# A nanobody against a bacterial ribosomal subunit interface protein

The site on this ribosomal subunit interface protein posed a problem of mixed chemistry. Its strands presented phenylalanine, methionine and valine side chains among polar and charged ones, so a binder had to cover greasy surface while accommodating hydrogen-bonding groups nearby. All structures and binding outcomes here were computed predictions, and none was measured.

Target sequence: MRWQMMFDRVATTGDIKEKFAKKFAGLETYLGRMKDKIGVGFVTLSRGERWGYKVKTMMRLPGKEIVAEGKSETLLSAMDETYNKVSREIRQYLERIREKRKR

Starting nanobody: QVQLVESGGGLVQPGGSLRLSCVDSRSISSALAMNWYRQAPGKERELVAALLSPRFTQYADSVKGRFTISRDNAKNTVYLQMRDLKPEDTAVYYCNLIYGRSEDYDPWGQGTQVTVSS

Predicted complex (target, then binder):
């Protein structure tokens, strides 16, 4: 799957892009065979309204739309919060699919 | 053979409007995402608008409230409606449609030039 990144008032460095790419590529591990059915995800990196940073992720799974957001004093910590939320949503989604297969 | 063509660019005054069109030889109803990028001279290509589904759109902060991405499946066309254009919007605009996981399916077109000048 492919990740599109949008930067809003946040410095764009190769180190930041690489760290985000590695972290979000790890989401494909949770998806297993499902990763072939998901074409694209979106990540927006921005400054918070009054302080810190915000990382928002949007992705579409068959029958599910995941939108998650993390906020922190650092961009990397906001990324970690968002990653954890998305990972949980993916695991919950996969669990529901397994239950449907059991009938 | 994939054929993707952007059109609708031109020279406009500040505050003016343009609607860009993107036509693809493939059926856009099958697309997973529909994107508009722009590239000014000497700068990197940047994503300005994205449509993932009817309820999920993203815009760069610099264009929020001024640009609207949309599609017409019957005409097999993706649009970018641009209003309140500013000199800083001057760029070549590219449409990019994503149909699968491989970038091999998503070639870039030639783009359409938008110039905002008095």
């Amino acid at each position: 799957m492919r990740w599109q990144m949008m930067f809003d008032r946040v410095a764009t460095t190769g180190d930041i892009k690489e760290k985000f790419a590695k972290k979000f590529a790890g989401l494909e591990t949770y998806l297993g065979r499902m990763k072939d059915k998901i074409g694209v995800g979106f990540v927006t990196l921005s400054r918070g309204e009054r302080w810190g940073y915000k990382v928002k992720t949007m992705m579409r799974l068959p029958g599910k739309e995941i939108v998650a957001e993390g906020k922190s004093e650092t961009l990397l910590s906001a990324m970690d919060e968002t990653y954890n939320k998305v990972s949980r949503e993916i695991r919950q989604y996969l669990e529901r699919i397994r239950e449907k297969r059991k009938r | 053979q994939v054929q993707l063509v952007e059109s609708g660019g031109g020279l406009v005054q500040p505050g003016g409007s343009l609607r860009l069109s993107c036509v693809d030889s493939r059926s856009i109803s099958s697309a997973l995402a529909m994107n508009w990028y722009r590239q000014a001279p000497g700068k990197e290509r940047e994503l300005v608008a994205a449509l993932l589904s009817p309820r999920f759109t993203q815009y760069a902060d610099s264009v929020k409230g001024r640009f609207t991405i949309s599609r017409d499946n019957a005409k097999n066309t993706v649009y970018l409606q641009m209003r309140d254009l500013k000199p800083e919007d001057t760029a070549v605009y590219y449409c990019n449609l994503i149909y699968g996981r491989s970038e091999d399916y998503d070639p870039w077109g030639q783009g359409t030039q938008v110039t905002v000048s008095s």

Numbering runs sequentially along each chain and follows no antibody scheme. Every replacement was made in the nanobody, and each step was compared with the working design, the best so far.

## CDR2 and its flanking loops

With the starting design as the baseline, S53K and Y59F in CDR2 left predicted affinity about level. Both positions were peripheral: 53 grazed target R60 and 59 grazed target M6, before and after. Neither replacement was kept.

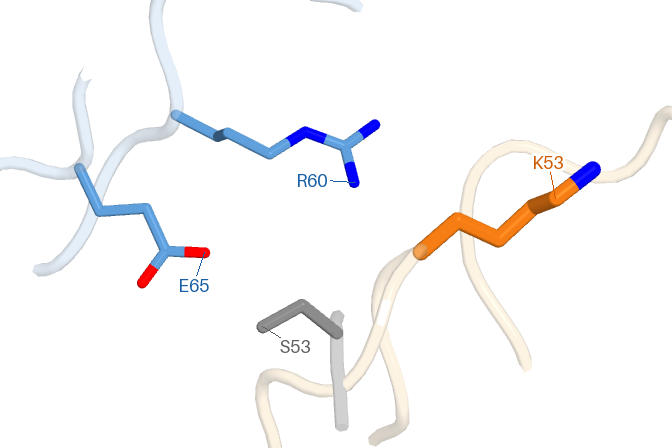
S53K near target R60 and E65, with the old side chain gray, the new one orange and target residues blue. Throughout, dashed lines are the polar contacts of just the one model drawn; only those that persist from model to model count as bonds in the text.

With A50S and S53T, also in CDR2, recognition was expected to continue essentially unaltered. Serine lay against target F42 as alanine had, and threonine added hydrogen bonding to target R60 without evident benefit. Both were set aside.

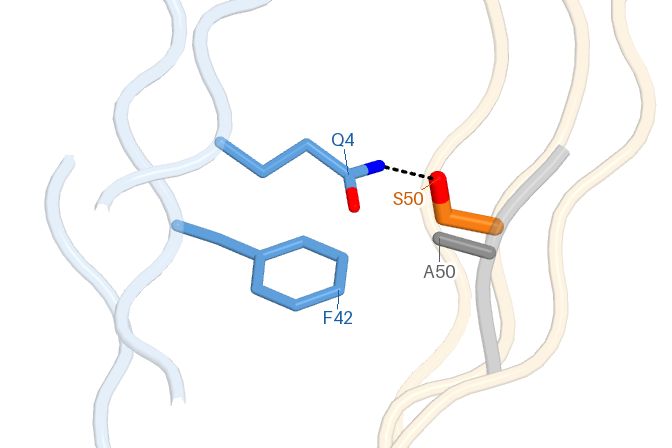
A50S with target Q4 and F42.

The variant with L32W in CDR1 and I98L and E103Y in CDR3 was modelled as a stronger binder. The pose shifted, and W32 made a backbone hydrogen bond to target R60 where leucine had only brushed target G39 and V40. Position 98 left target R2, while Y103 covered both R2 and V40, a pairing suited to an aromatic ring. Binder D106 lost its salt bridge to target R2, but binder R55 gained one to target E65, and binder F56 reached target F42. All three replacements entered the working design, their individual contributions unresolved.

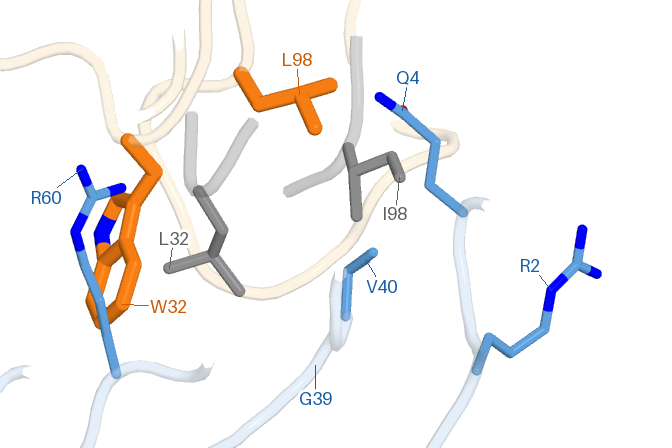
L32W and I98L with target R2, Q4, G39, V40 and R60.

The predicted consequence of N35D in CDR1 with L52V and F56I in CDR2 was greatly weakened binding. No reliable pose emerged. Binder N35 had hydrogen-bonded to target Q4, while L52 and F56 had both covered target F42 and M58. Adding a charge while trimming two hydrophobic side chains may have disrupted this patch, and the set was dropped.

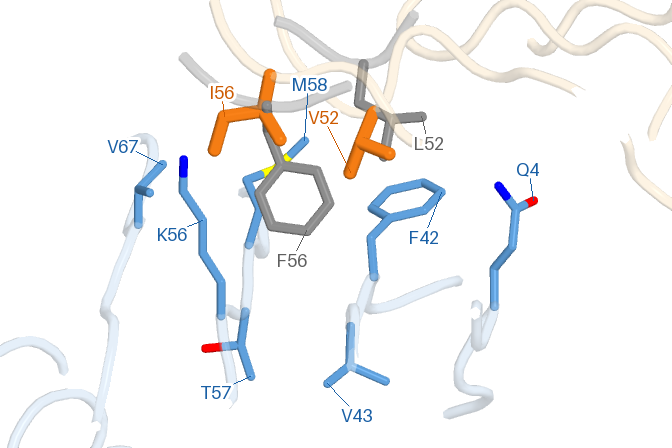
F56I and L52V, overlaid on the earlier pose, with target Q4, F42 and M58 among the residues drawn.

In the modelled complex, L52A alone bound more favorably than the working design. Alanine gave up target M58 but retained the contact with F42 and the backbone hydrogen bond to R60. Leucine's bulk was apparently unnecessary, and a methyl group may have let CDR2 settle more easily. L52A was carried forward.

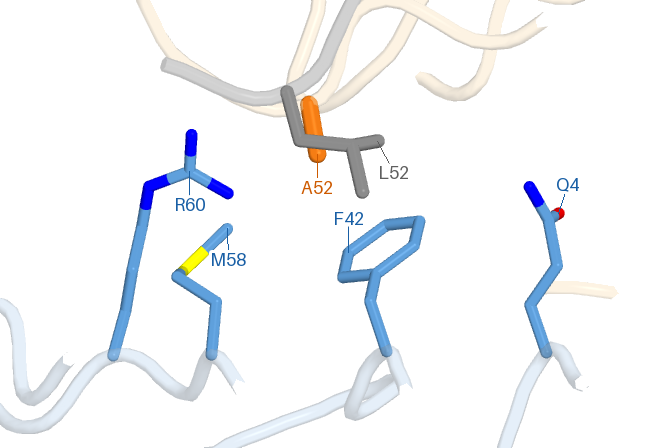
L52A with target Q4, F42, M58 and R60.

## The strand face around target F42

Under W32L in CDR1 and F56Y in CDR2, predicted affinity fell steeply. Leucine kept the backbone hydrogen bond to target R60 but lost tryptophan's packing against it. Tyrosine kept phenylalanine's contacts and added hydrogen bonds to target V43, T44 and K56. These did not rescue the pair, which was discarded.

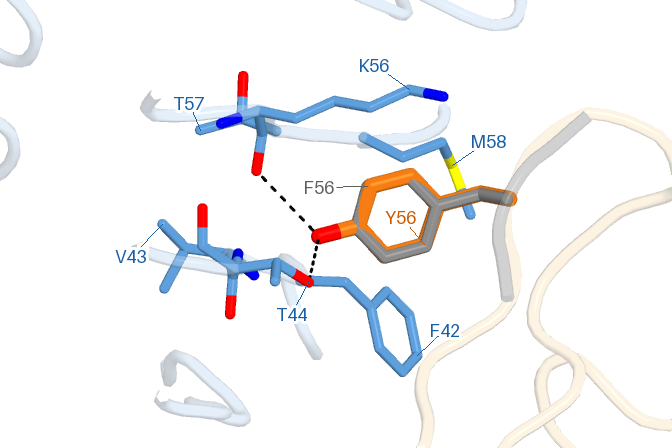
F56Y with target F42, V43, T44, K56, T57 and M58.

Against the working design, F56L and Y59L in CDR2 held predicted affinity near baseline. L56 still covered target F42 and M58, and position 59 still only grazed target M6. The pose shifted, taking binder W32 from target R60 to M1 and R2. A nonaromatic hydrophobe thus seemed tolerable at 56, but neither replacement was adopted.

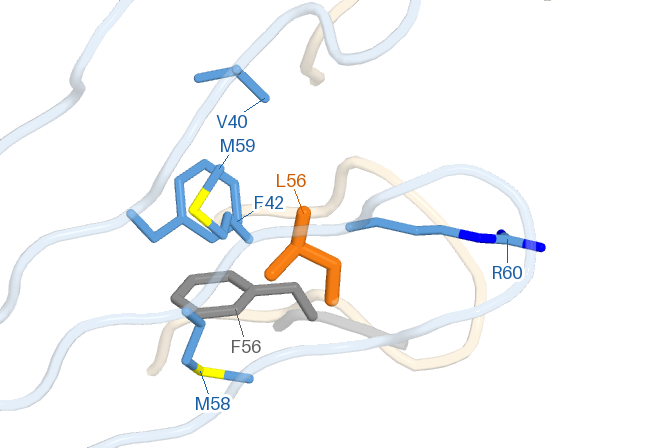
F56L with target V40, F42, M58, M59 and R60, the old binder overlaid on the new pose.

With R101Y in CDR3, recognition was expected to remain much the same. Tyrosine stayed against target K37 and I38 but lost arginine's contact with G39 and its hydrogen bond to the D36 backbone. The positive charge appeared dispensable, though R101 stayed.

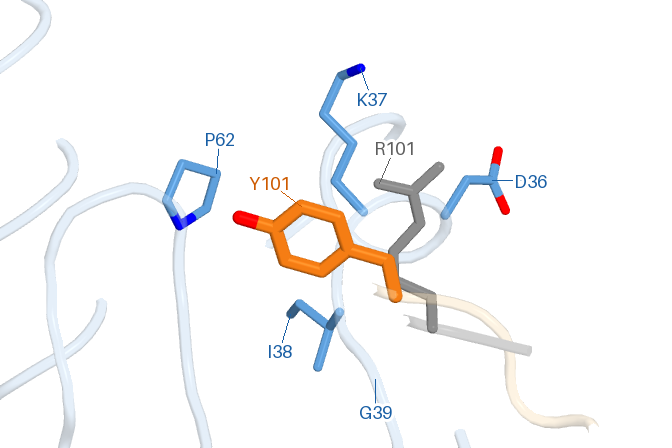
R101Y with target D36, K37, I38, G39 and P62.

The A33T and N35V variant, altered in CDR1, was modelled as a far weaker binder. Threonine still touched target F42, but valine could not reproduce asparagine's hydrogen bond to target Q4. The pose shifted, pulling binder A52 off target F42. Added bulk, lost polarity or both could have been responsible, and neither replacement was kept.

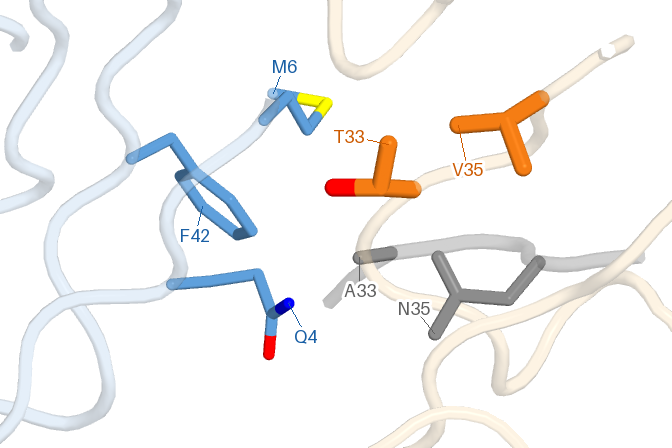
A33T and N35V with target Q4, M6 and F42.

The computed consequence of R55G, F56N and Y59R in CDR2 was a severe loss of binding. There was no dependable pose to inspect. R55 had made a backbone hydrogen bond to target K56, and binder F56 had covered target F42 and M58. A small polar amide was plausibly a poor substitute for that ring, but the three were tested, and rejected, together.

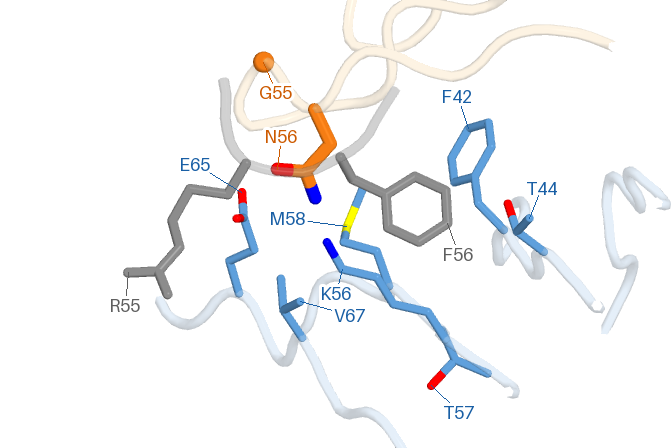
F56N and R55G, overlaid on the earlier pose, with target F42, K56, M58 and E65 among the residues drawn.

In the model, F56Y in CDR2 with Y103G in CDR3 bound far less favorably than the working design. Y56 again formed hydrogen bonds to target T44 and K56. Glycine made a backbone hydrogen bond to target R2 but had no ring to cover R2 and V40. The lost packing may have contributed, and the pair was dropped.

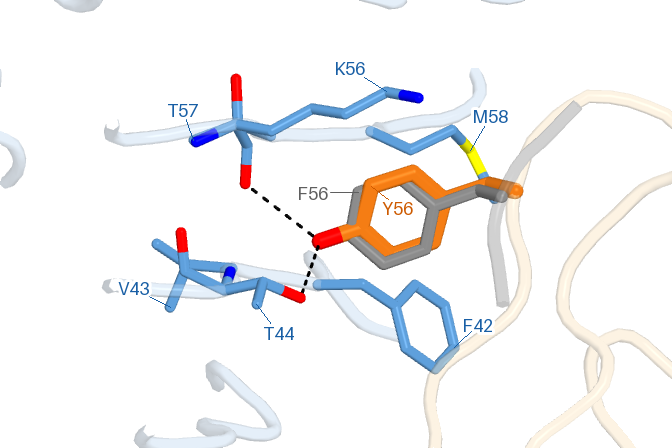
F56Y with target F42, V43, T44, K56, T57 and M58.

Under A52Y and Y59F in CDR2 and L98V in CDR3, predicted affinity dropped sharply. The model found no convincing pose. Positions 59 and 98 had hardly touched the target, so suspicion fell on the large ring replacing alanine beside target F42, although it was not tested alone. None was retained.

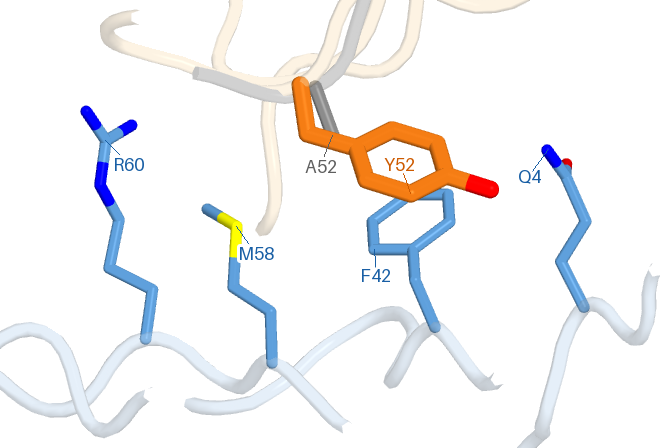
A52Y with target Q4, F42, M58 and R60.

Relative to the working design, A33L in CDR1 greatly lowered predicted affinity. Leucine reached beyond target F42 to Q4 and V40, but binder Q58 lost a hydrogen bond to target Q4, and binder F56 and R101 lost packing. The larger side chain probably crowded a close fit, so alanine stayed.

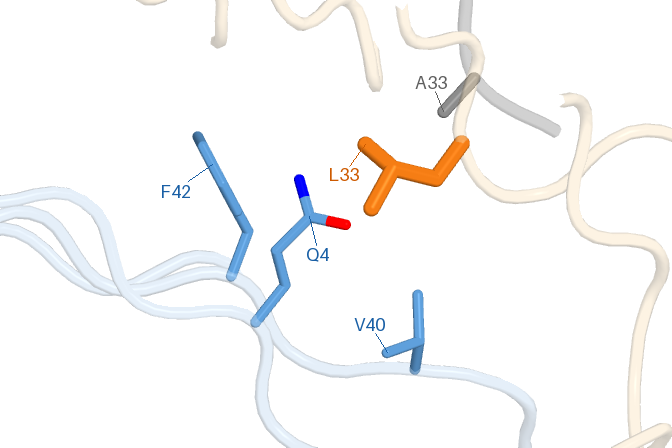
A33L with target Q4, V40 and F42.

## CDR3 and the polar contacts of CDR2

With A52I and Q58E in CDR2 and Y103G in CDR3, recognition was expected to deteriorate. Isoleucine reached target M58, and glycine again surrendered the packing on target R2 and V40. Binder Q58 had hydrogen-bonded to target Q4, V43 and T44, whereas glutamate, which cannot donate such bonds through its charged side chain, formed a salt bridge with target K56. That exchange may have been costly, but blame could not be apportioned, and all three were discarded.

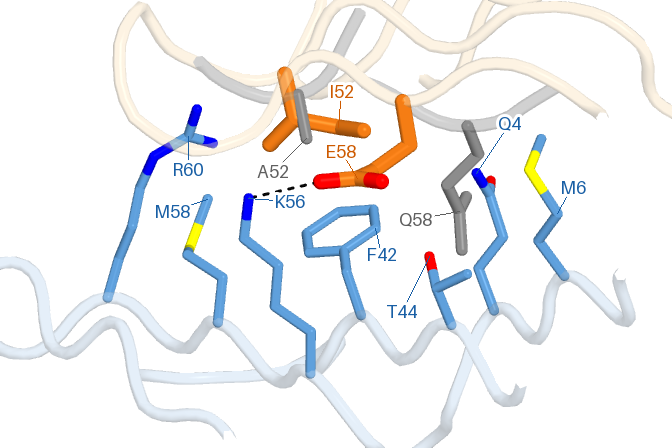
Q58E and A52I with target Q4, M6, F42, T44, K56, M58 and R60.

The S102G and Y105G variant, altered in CDR3, was modelled as a stronger binder. Neither original residue had steadily touched the target, and afterward G102 only skimmed target V40. Their neighbors gained, however: binder R101 paired backbone to backbone with target V40, and binder Y103 hydrogen-bonded to the target I38 backbone. Glycine's conformational freedom may have let the loop fit more closely. Both joined the working design.

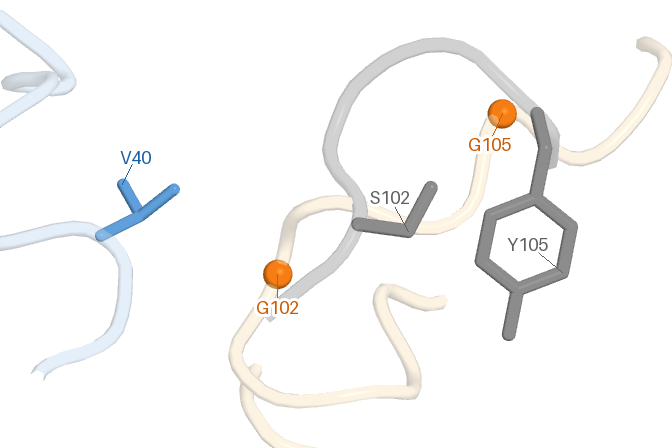
S102G and Y105G with target V40, the old binder overlaid on the new pose.

The predicted consequence of F56Y alone, in CDR2, was weakened binding. Tyrosine preserved the ring's contacts and added hydrogen bonds to target T44 and K56, while binder Y103 lost its bond to target I38. The new bonds may not have repaid the cost of stripping water from the hydroxyl, consistent with both earlier tyrosine variants. Phenylalanine stayed.

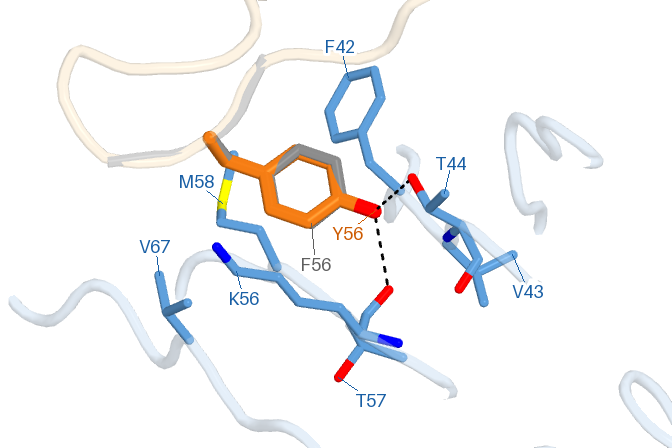
F56Y with target F42, V43, T44, K56, T57, M58 and V67.

## The whole interface

The best design carried L32W, L52A, I98L, S102G, E103Y and Y105G. Its predicted binding was far better than the starting design's, and its interface was modelled with confidence.

Final nanobody: QVQLVESGGGLVQPGGSLRLSCVDSRSISSAWAMNWYRQAPGKERELVAALASPRFTQYADSVKGRFTISRDNAKNTVYLQMRDLKPEDTAVYYCNLLYGRGYDGDPWGQGTQVTVSS

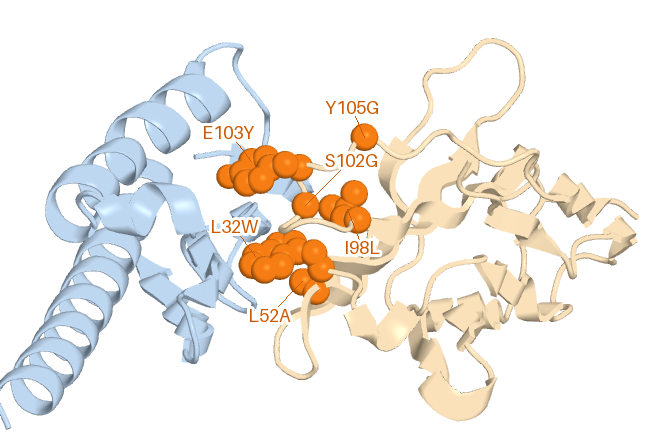
The final complex, target pale blue and binder pale orange, with side chains that differ from the start as orange spheres.

The predictions favored a close, nonpolar fit around target F42: alanine at binder positions 33 and 52, tryptophan at 32, and a hydrophobic side chain at 56, where phenylalanine also covered target M58. Beside this patch, they favored keeping the neutral amides of binder N35 and Q58 toward target Q4 and T44. In CDR3, they favored tyrosine at 103 over target R2 and V40, with glycines at 102 and 105 and backbone bonding along target I38 to V40. The support for positions 32, 35, 58 and the CDR3 choices came only from combined replacements, while 53, 59 and 101 appeared tolerant.

The predictions most directly disfavored leucine's bulk at 33 and 52 and a tyrosine hydroxyl at 56, even though each added contacts of its own.